Student: The target is an ArpU family transcriptional regulator, possibly a single domain of it.

Target sequence: MKLDTKATIEGITEVLEHYKTLKKIAGDNYVSKITAVFSFEPRSYTGTVRNPIEEHIVRQETARSYMDKIEQAINKIRDPYYRQVLIEKYVKSNISDIAIYMDLEYSSTEFYRLLDKAKIEFAHYYDGGSFLKYEKGKSVKDLFDFLGEL

Starting minibinder sequence: SLRRHARNLRALFAYYRALMDEPGRSFVDVRRLLFIFVKEMLMVLRNPGFARRDQDEAIRFIERVKAAGSFGELDEIIREVEEFLEELEASH

Predicted starting complex, target first:
Amino acid sequence: MKLDTKATIEGITEVLEHYKTLKKIAGDNYVSKITAVFSFEPRSYTGTVRNPIEEHIVRQETARSYMDKIEQAINKIRDPYYRQVLIEKYVKSNISDIAIYMDLEYSSTEFYRLLDKAKIEFAHYYDGGSFLKYEKGKSVKDLFDFLGEL
Amino acid sequence: SLRRHARNLRALFAYYRALMDEPGRSFVDVRRLLFIFVKEMLMVLRNPGFARRDQDEAIRFIERVKAAGSFGELDEIIREVEEFLEELEASH
Repeated sequence: MKLDTKATIEGITEVLEHYKTLKKIAGDNYVSKITAVFSFEPRSYTGTVRNPIEEHIVRQETARSYMDKIEQAINKIRDPYYRQVLIEKYVKSNISDIAIYMDLEYSSTEFYRLLDKAKIEFAHYYDGGSFLKYEKGKSVKDLFDFLGEL
Repeated sequence: SLRRHARNLRALFAYYRALMDEPGRSFVDVRRLLFIFVKEMLMVLRNPGFARRDQDEAIRFIERVKAAGSFGELDEIIREVEEFLEELEASH
């Protein structure tokens, strides 16, 4: 079964692009949980019982939950180059792609190749790999061929 | 906890050191790895509870790494980062 890298990158790029909007909804009191980390324990959102609450508080907590998922996936990336380009482009305040790759001393070609690889790595860790896309039409048929006719 | 963050930073630096020590790493690659680490360290030190002086030290490390022109200068910075992280963990 072969990964569809283009479809996978397109899917998780949309997720990553919403991080800054989620940060606005989460409010000024949210502190990023991105750590420079080899974590030996998975982090999970643990919901608490809420009082009857206003809709903006539910939206804040929902945004914080999704931000936590994104940050957990970034924290699992071991490659320093992958982790840093994702942080610089999607987590930190708006700076241009040119400013990012000049600061990191990459050519534009190197930067975008690295960014694509970092996005594939992110997709493996995000939400249990639910955004991974595979080439259509072959995997199910190939599995039946492999197992033989039942 | 602040102690866990400090311990995690030390573990991460050991990983970066292993990468920087790989045969065939160019000066530019070693400087870039060290630069990425000290930027990640600053992000961790901006969590509430860490002293402002620790953030200021990380900023000075970032500036020194960008200005470094030799392996000898990088080695000096690496030793000082190691000492800084040891003190950071010991103080929490």

Tutor: Every effect we discuss rests on how a model rates a predicted interface, so structures and outcomes alike are computed, not measured.

Student: What does I36->K + M43->L do in the binder's second helix?

Tutor: It is predicted to be strongly deleterious, so we keep the starting design as the parent. There, I36 rests against target Y81 and Q84, and M43 against target I34, I87 and K92. The model cannot place the variant reliably. Burying a lysine's charge may be costly, but this pair alone cannot assign blame.

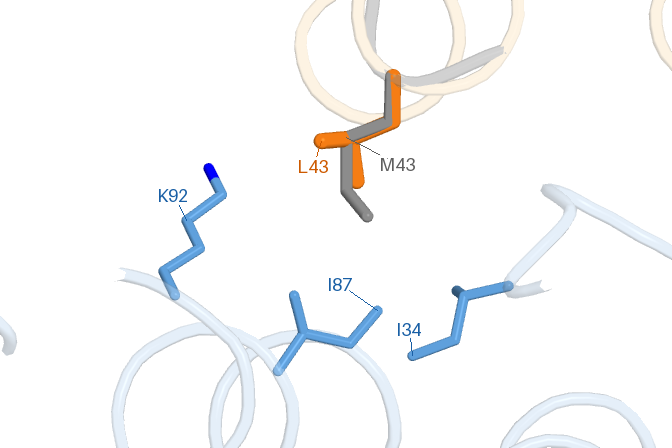
M43->L overlaid on the parent's pose near target I34, I87 and K92, with the old side chain gray, the new one orange and target residues blue. Dashes in these pictures mark polar contacts in a single prediction; some don't hold up in repeat predictions, and the text doesn't count them.

Student: What about R4->E + M43->L?

Tutor: The predicted effect is positive, and this becomes the parent. Position 4, in the first helix, makes no lasting contact as either residue. L43 keeps only target I34, while binder N47 gains a hydrogen bond to the backbone of target S32 and some other contacts disappear. Neither mutation can take sole credit, but leucine is evidently tolerated, which points to I36->K as the earlier problem.

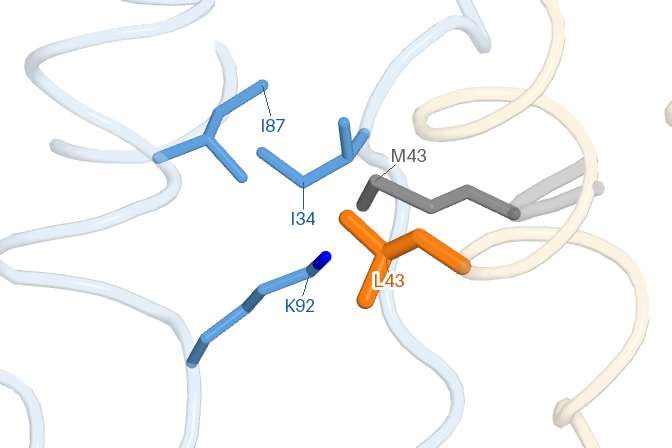
M43->L beside target I34, I87 and K92.

Student: How does R31->H + K39->Y + E40->K fare?

Tutor: It is far less likely to bind, by the model, which finds no dependable arrangement for it. All of these second-helix residues form salt bridges in the parent: R31 with target E105, K39 with target E88 and D103, and E40 with target R83. Removing the positive charges and reversing the negative one probably spoils that match.

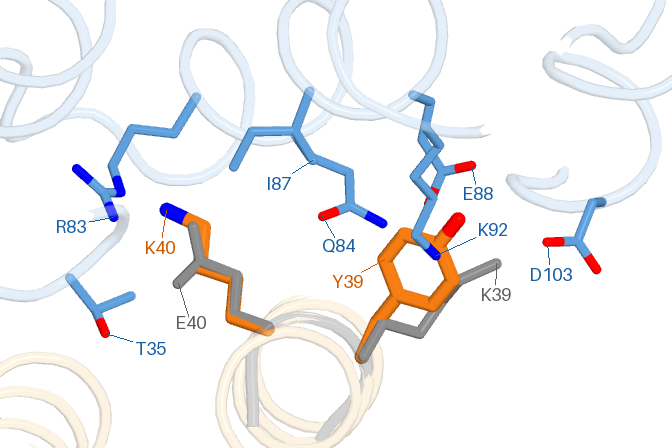
K39->Y and E40->K overlaid on the parent's pose, among target residues including R83, E88, K92 and D103.

Student: And Y15->R + R25->F + L33->F?

Tutor: That is predicted to be very harmful, leaving the binder's position uncertain. In the parent's first helix, Y15 lies against target R78 and hydrogen-bonds to its backbone. Loop residue R25 grazes target Y81, and second-helix L33 nestles against target P80 and Y81. An arginine facing R78 could be repelled, or phenylalanine could crowd position 33.

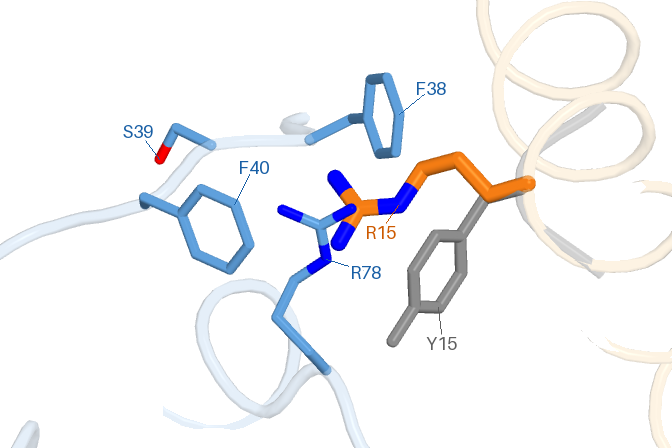
Y15->R overlaid on the parent's pose near target F38, S39, F40 and R78.

Student: What happens with S1->G, at the binder's N-terminus?

Tutor: It is predicted to be neutral, and the parent stays. Neither serine nor glycine holds a contact with the target. Binder R32 picks up a hydrogen bond to the backbone of target L104, with no evident benefit.

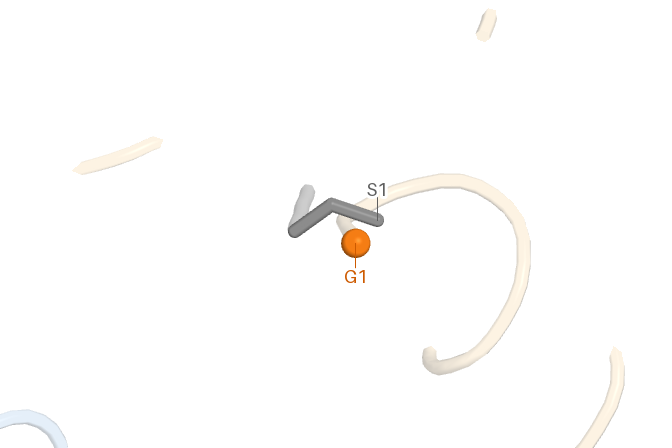
S1->G, with no target residue close enough to draw.

Student: How about L9->M + K39->R + E40->L?

Tutor: The predicted effect is negative. M9 newly reaches target T35 from the first helix, and R39 preserves the salt bridges to target E88 and D103. L40 also meets T35, but cannot pair with target R83 as glutamate does, and binder I36 slips off target P80. The lost salt bridge is my leading suspect, though it is not isolated here.

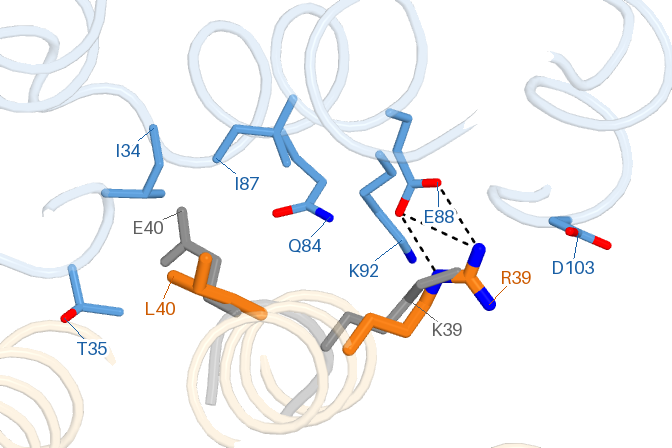
K39->R and E40->L among target residues including T35, I87, E88 and D103.

Student: What does L9->F + Y15->I give?

Tutor: A variant predicted to be strongly deleterious. Position 9 stays clear of the target with either side chain, while I15 loses tyrosine's packing and backbone hydrogen bond at target R78. New contacts elsewhere, including a hydrogen bond from binder R25 to target Y81, do not compensate. Short, branched isoleucine probably lacks tyrosine's reach, although F9 may contribute too.

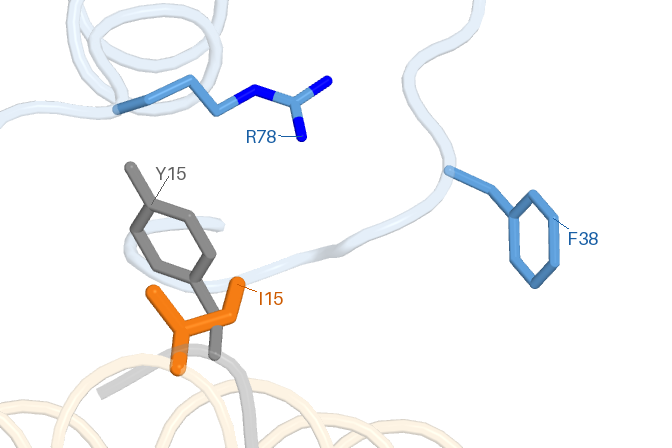
Y15->I near target F38 and R78.

Student: And N8->M + Y16->W + R25->M?

Tutor: By the model, this one is much less likely to bind, and its placement is unreliable. In the parent, first-helix N8 only brushes target T35, and R25 brushes target Y81, whereas Y16 sits against target P80. Tryptophan may be too bulky there, but the contacts do not settle the cause.

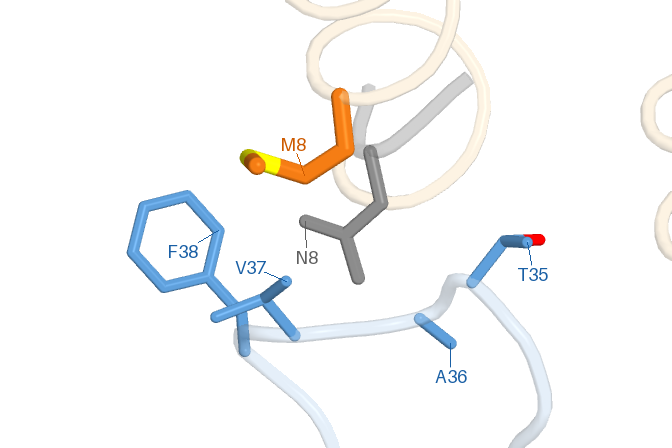
N8->M near target T35, A36, V37 and F38.

Student: What is the effect of F35->Y in the second helix?

Tutor: It is predicted to be beneficial, and we carry it forward. Phenylalanine leans on target L104. Tyrosine keeps that contact and also lies against target D103 and hydrogen-bonds to it. Binder R32 and K66 gain hydrogen bonds to the target backbone at L104 and D103, respectively. The hydroxyl seems to suit a spot where a hydrophobic side chain adjoins an acidic one.

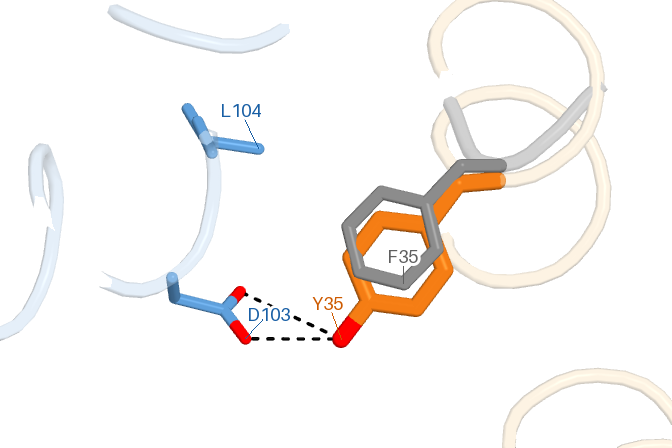
F35->Y beside target D103 and L104.

Student: What about E40->I alone?

Tutor: The model predicts harm. Glutamate touches target T35 and I87 and forms the salt bridge with R83. Isoleucine only skims target T35, R83 and Q84, and binder L12 loses its contact with T35. With no other mutation involved, this suggests that hydrophobic bulk cannot replace the charge pair.

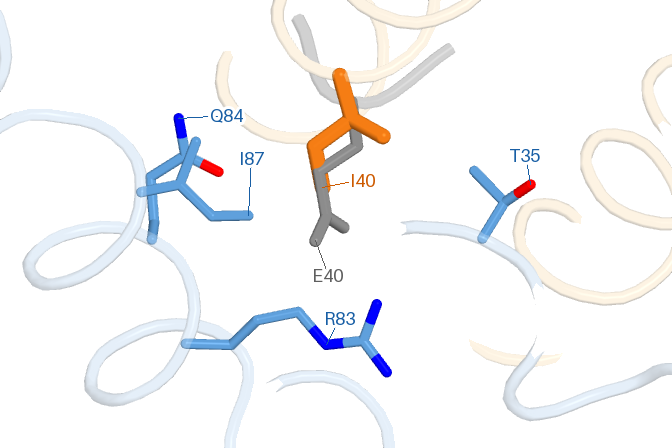
E40->I near target T35, R83, Q84 and I87.

Student: How does S1->G + H5->L + N8->G turn out?

Tutor: It is predicted to be helpful and becomes the parent. G1 remains away from the target. In the first helix, L5 grazes target V31 as well as the S32 that histidine grazes. G8 gives up asparagine's packing against target A36 and F38, staying only loosely near A36 and V37. Binder A11 and V44 also lose packing, so the contacts do not explain the gain. The earlier neutral prediction for S1->G hints that position 5 or 8 is responsible.

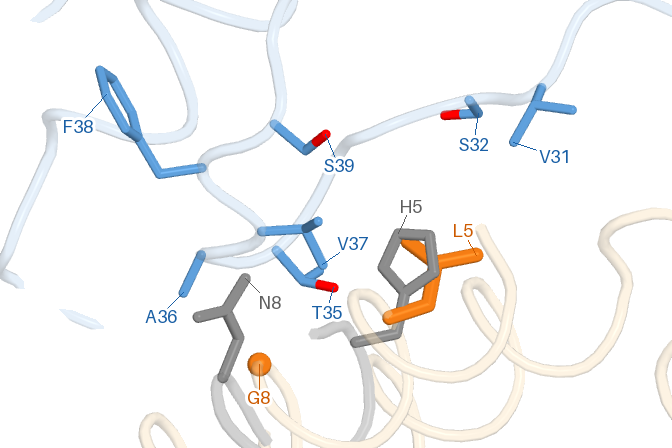
N8->G and H5->L along target residues including V31, S32, A36, V37 and F38.

Student: What does K39->E do?

Tutor: Its predicted effect is negative. Lysine bridges target E88 and D103, despite the nearby positive charge of target K92. Glutamate pairs with K92 instead, but faces the like charge of E88. Binder Y35 also loses its hydrogen bond to target D103, and binder Y16 its bond to target R83. The acidic residues appear to dominate this mixed patch.

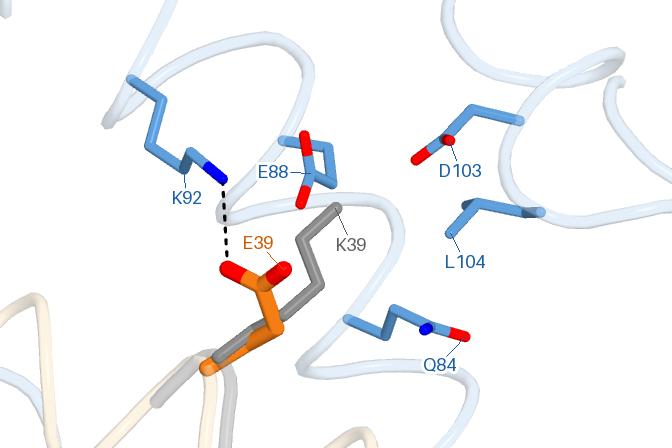
K39->E among target Q84, E88, K92, D103 and L104.

Student: And K66->R, in the third helix?

Tutor: That is predicted to be harmless but no improvement, so lysine stays. Both residues form a salt bridge with target D103 and a hydrogen bond to its backbone. Arginine also reaches target E105, but an additional salt bridge may be worth little where it competes with water.

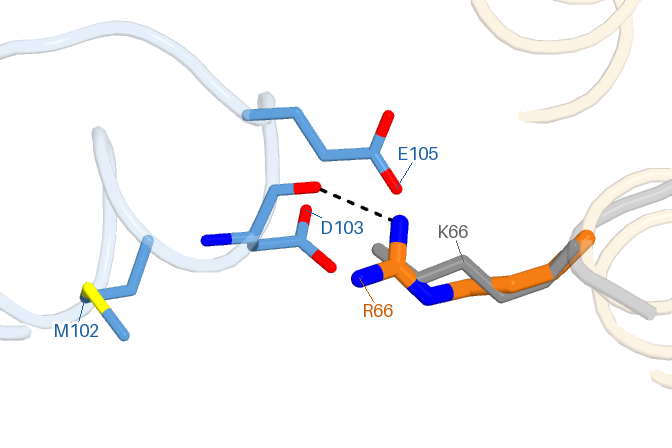
K66->R near target M102, D103 and E105.

Student: What about L9->Q + I36->T?

Tutor: The predicted effect is neutral, and the parent is unchanged. Q9 turns a faint contact with target T35 into a hydrogen bond to its backbone. T36 loses isoleucine's contact with target Y81, but keeps P80 and Q84 and hydrogen-bonds to the latter. Gains and losses may cancel. A small, uncharged polar residue seems acceptable at 36, where the long, charged lysine apparently is not.

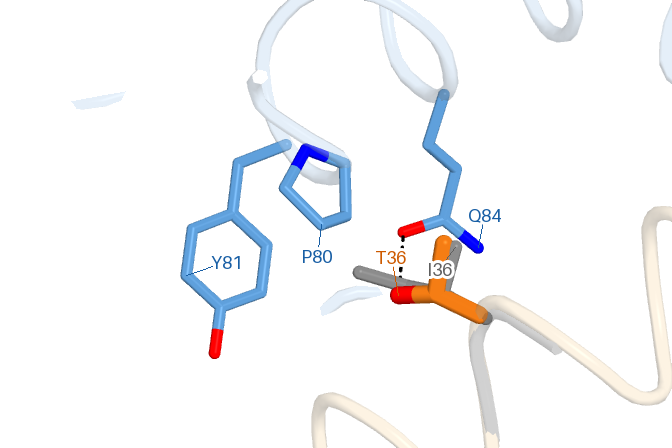
I36->T beside target P80, Y81 and Q84.

Student: How does E40->A fare?

Tutor: It is predicted to be severely deleterious, and the model no longer settles on a binding position. Alanine cannot provide glutamate's salt bridge to target R83 and is probably too short to keep its packing against target T35. The penalty exceeds that of isoleucine on an earlier parent, suggesting that filling the space matters along with charge.

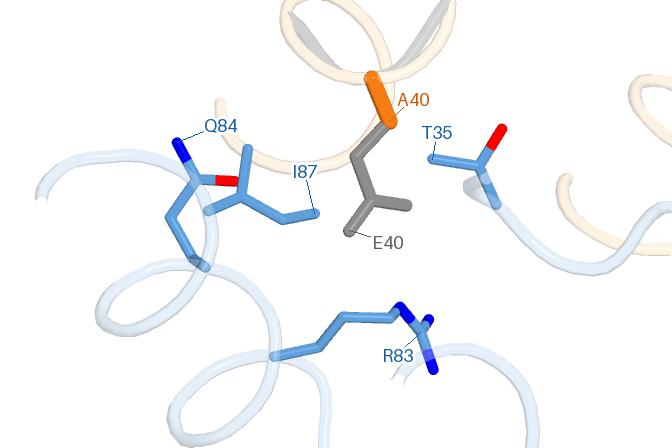
E40->A overlaid on the parent's pose near target T35, R83, Q84 and I87.

Student: What happens with V44->T + P48->F, toward the end of the second helix?

Tutor: This variant is more likely to bind, by the model, and takes over as parent. Valine only skims target I34 and T35, whereas T44 fits against T35 and hydrogen-bonds to it. Proline grazes target D28, whereas F48 lies against target K33, T35 and F38.

The binder also shifts. Its L9 meets target V37, A11 meets target F40, and R25 hydrogen-bonds to target Y81, while Y15 and Y16 lose their hydrogen bonds to target R78 and R83. Fuller coverage around T35 plausibly outweighs those losses, but the credit cannot be divided.

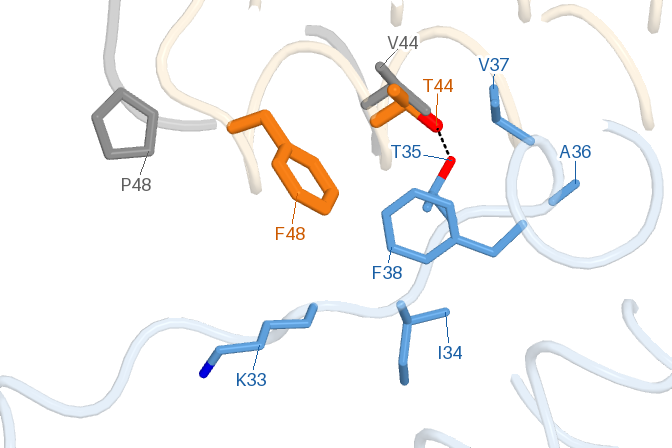
P48->F and V44->T along target K33 through F38, with the old binder overlaid on the new pose.

Student: And Y35->R + E40->Q + N47->Q?

Tutor: The predicted effect is strongly negative, with no trustworthy placement. In the parent, Y35 engages target D103 and L104, E40 pairs with target R83, and second-helix N47 hydrogen-bonds to target S32 and the backbone of I34. Glutamine removes the charge at 40, which fits the other losses there, but losing the ring at 35 or lengthening 47 could also matter.

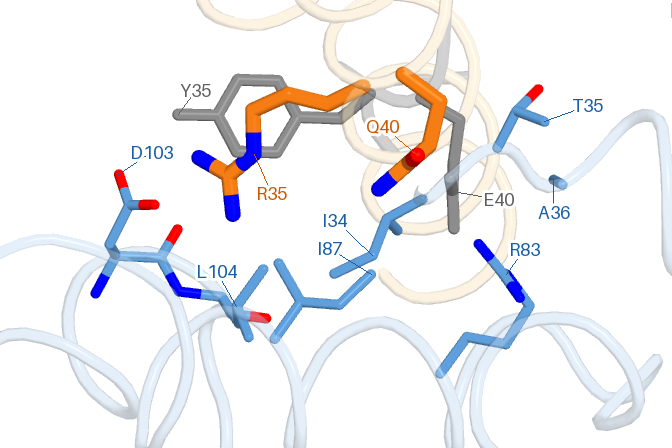
E40->Q and Y35->R overlaid on the parent's pose, among target residues including R83, D103 and L104.

Student: What does R7->A do in the first helix?

Tutor: It is predicted to be neutral, so the parent stands. Neither residue keeps a contact with the target. Nearby packing rearranges, with binder L12 and Y15 meeting target F38 and binder L5 replacing A11 against target F40, to no apparent advantage.

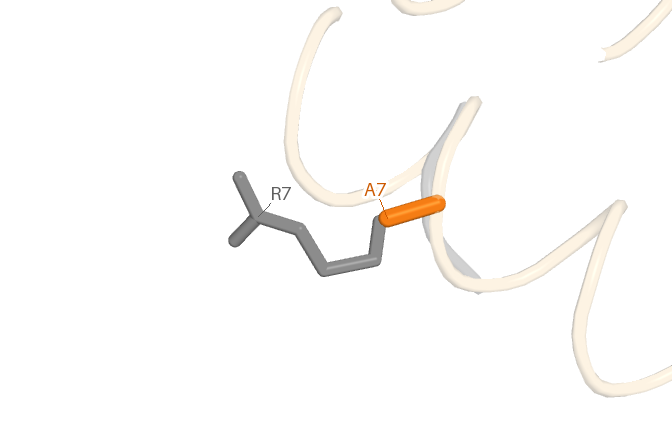
R7->A, with no target residue close enough to draw.

Student: Which design comes out best overall?

Tutor: The one carrying S1->G + R4->E + H5->L + N8->G + F35->Y + M43->L + V44->T + P48->F. It is far more likely to bind than the start, by the model, and its interface is confidently predicted.

Final sequence: GLRELARGLRALFAYYRALMDEPGRSFVDVRRLLYIFVKEMLLTLRNFGFARRDQDEAIRFIERVKAAGSFGELDEIIREVEEFLEELEASH

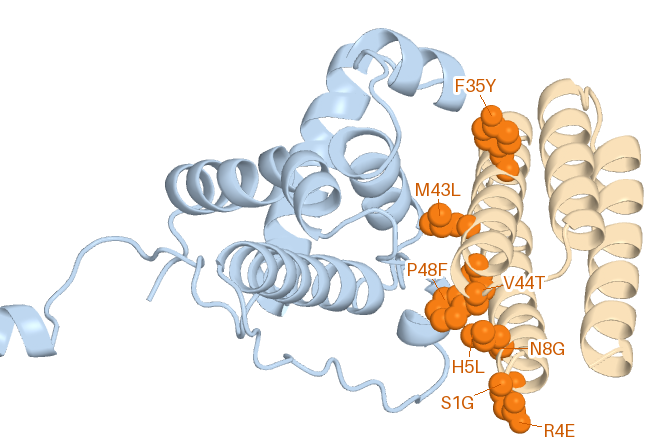
The final complex, with the target pale blue, the binder pale orange and side chains that differ from the start as orange spheres.

Student: So what does this target want from a binder?

Tutor: The predictions favor matched charges along the second helix. The clearest cases are glutamate at binder 40, facing target R83, and a positive residue at 39, facing target E88 and D103. Tyrosine at 35 suits target D103 and L104. Binder R31, R32 and K66 also engage the target's D103 to Y106 stretch, with arginine serving equally well at 66.

Around target P80 and Y81, the favored design keeps Y16, L19, L33 and I36, with Y15 beside target R78. Along the target's S32 to F40 stretch, it uses leucines at 5, 9, 12 and 43, hydrogen bonds from T44 and N47, and an aromatic ring at 48. Support for these is less direct, since none changes alone.

The predictions argue against removing the charge at binder 40 or reversing it at 39. More tentatively, they disfavor lysine at 36, replacing Y15, and larger side chains at 16 or 33. Mutations at positions 1 and 7, away from the target, offer little by themselves.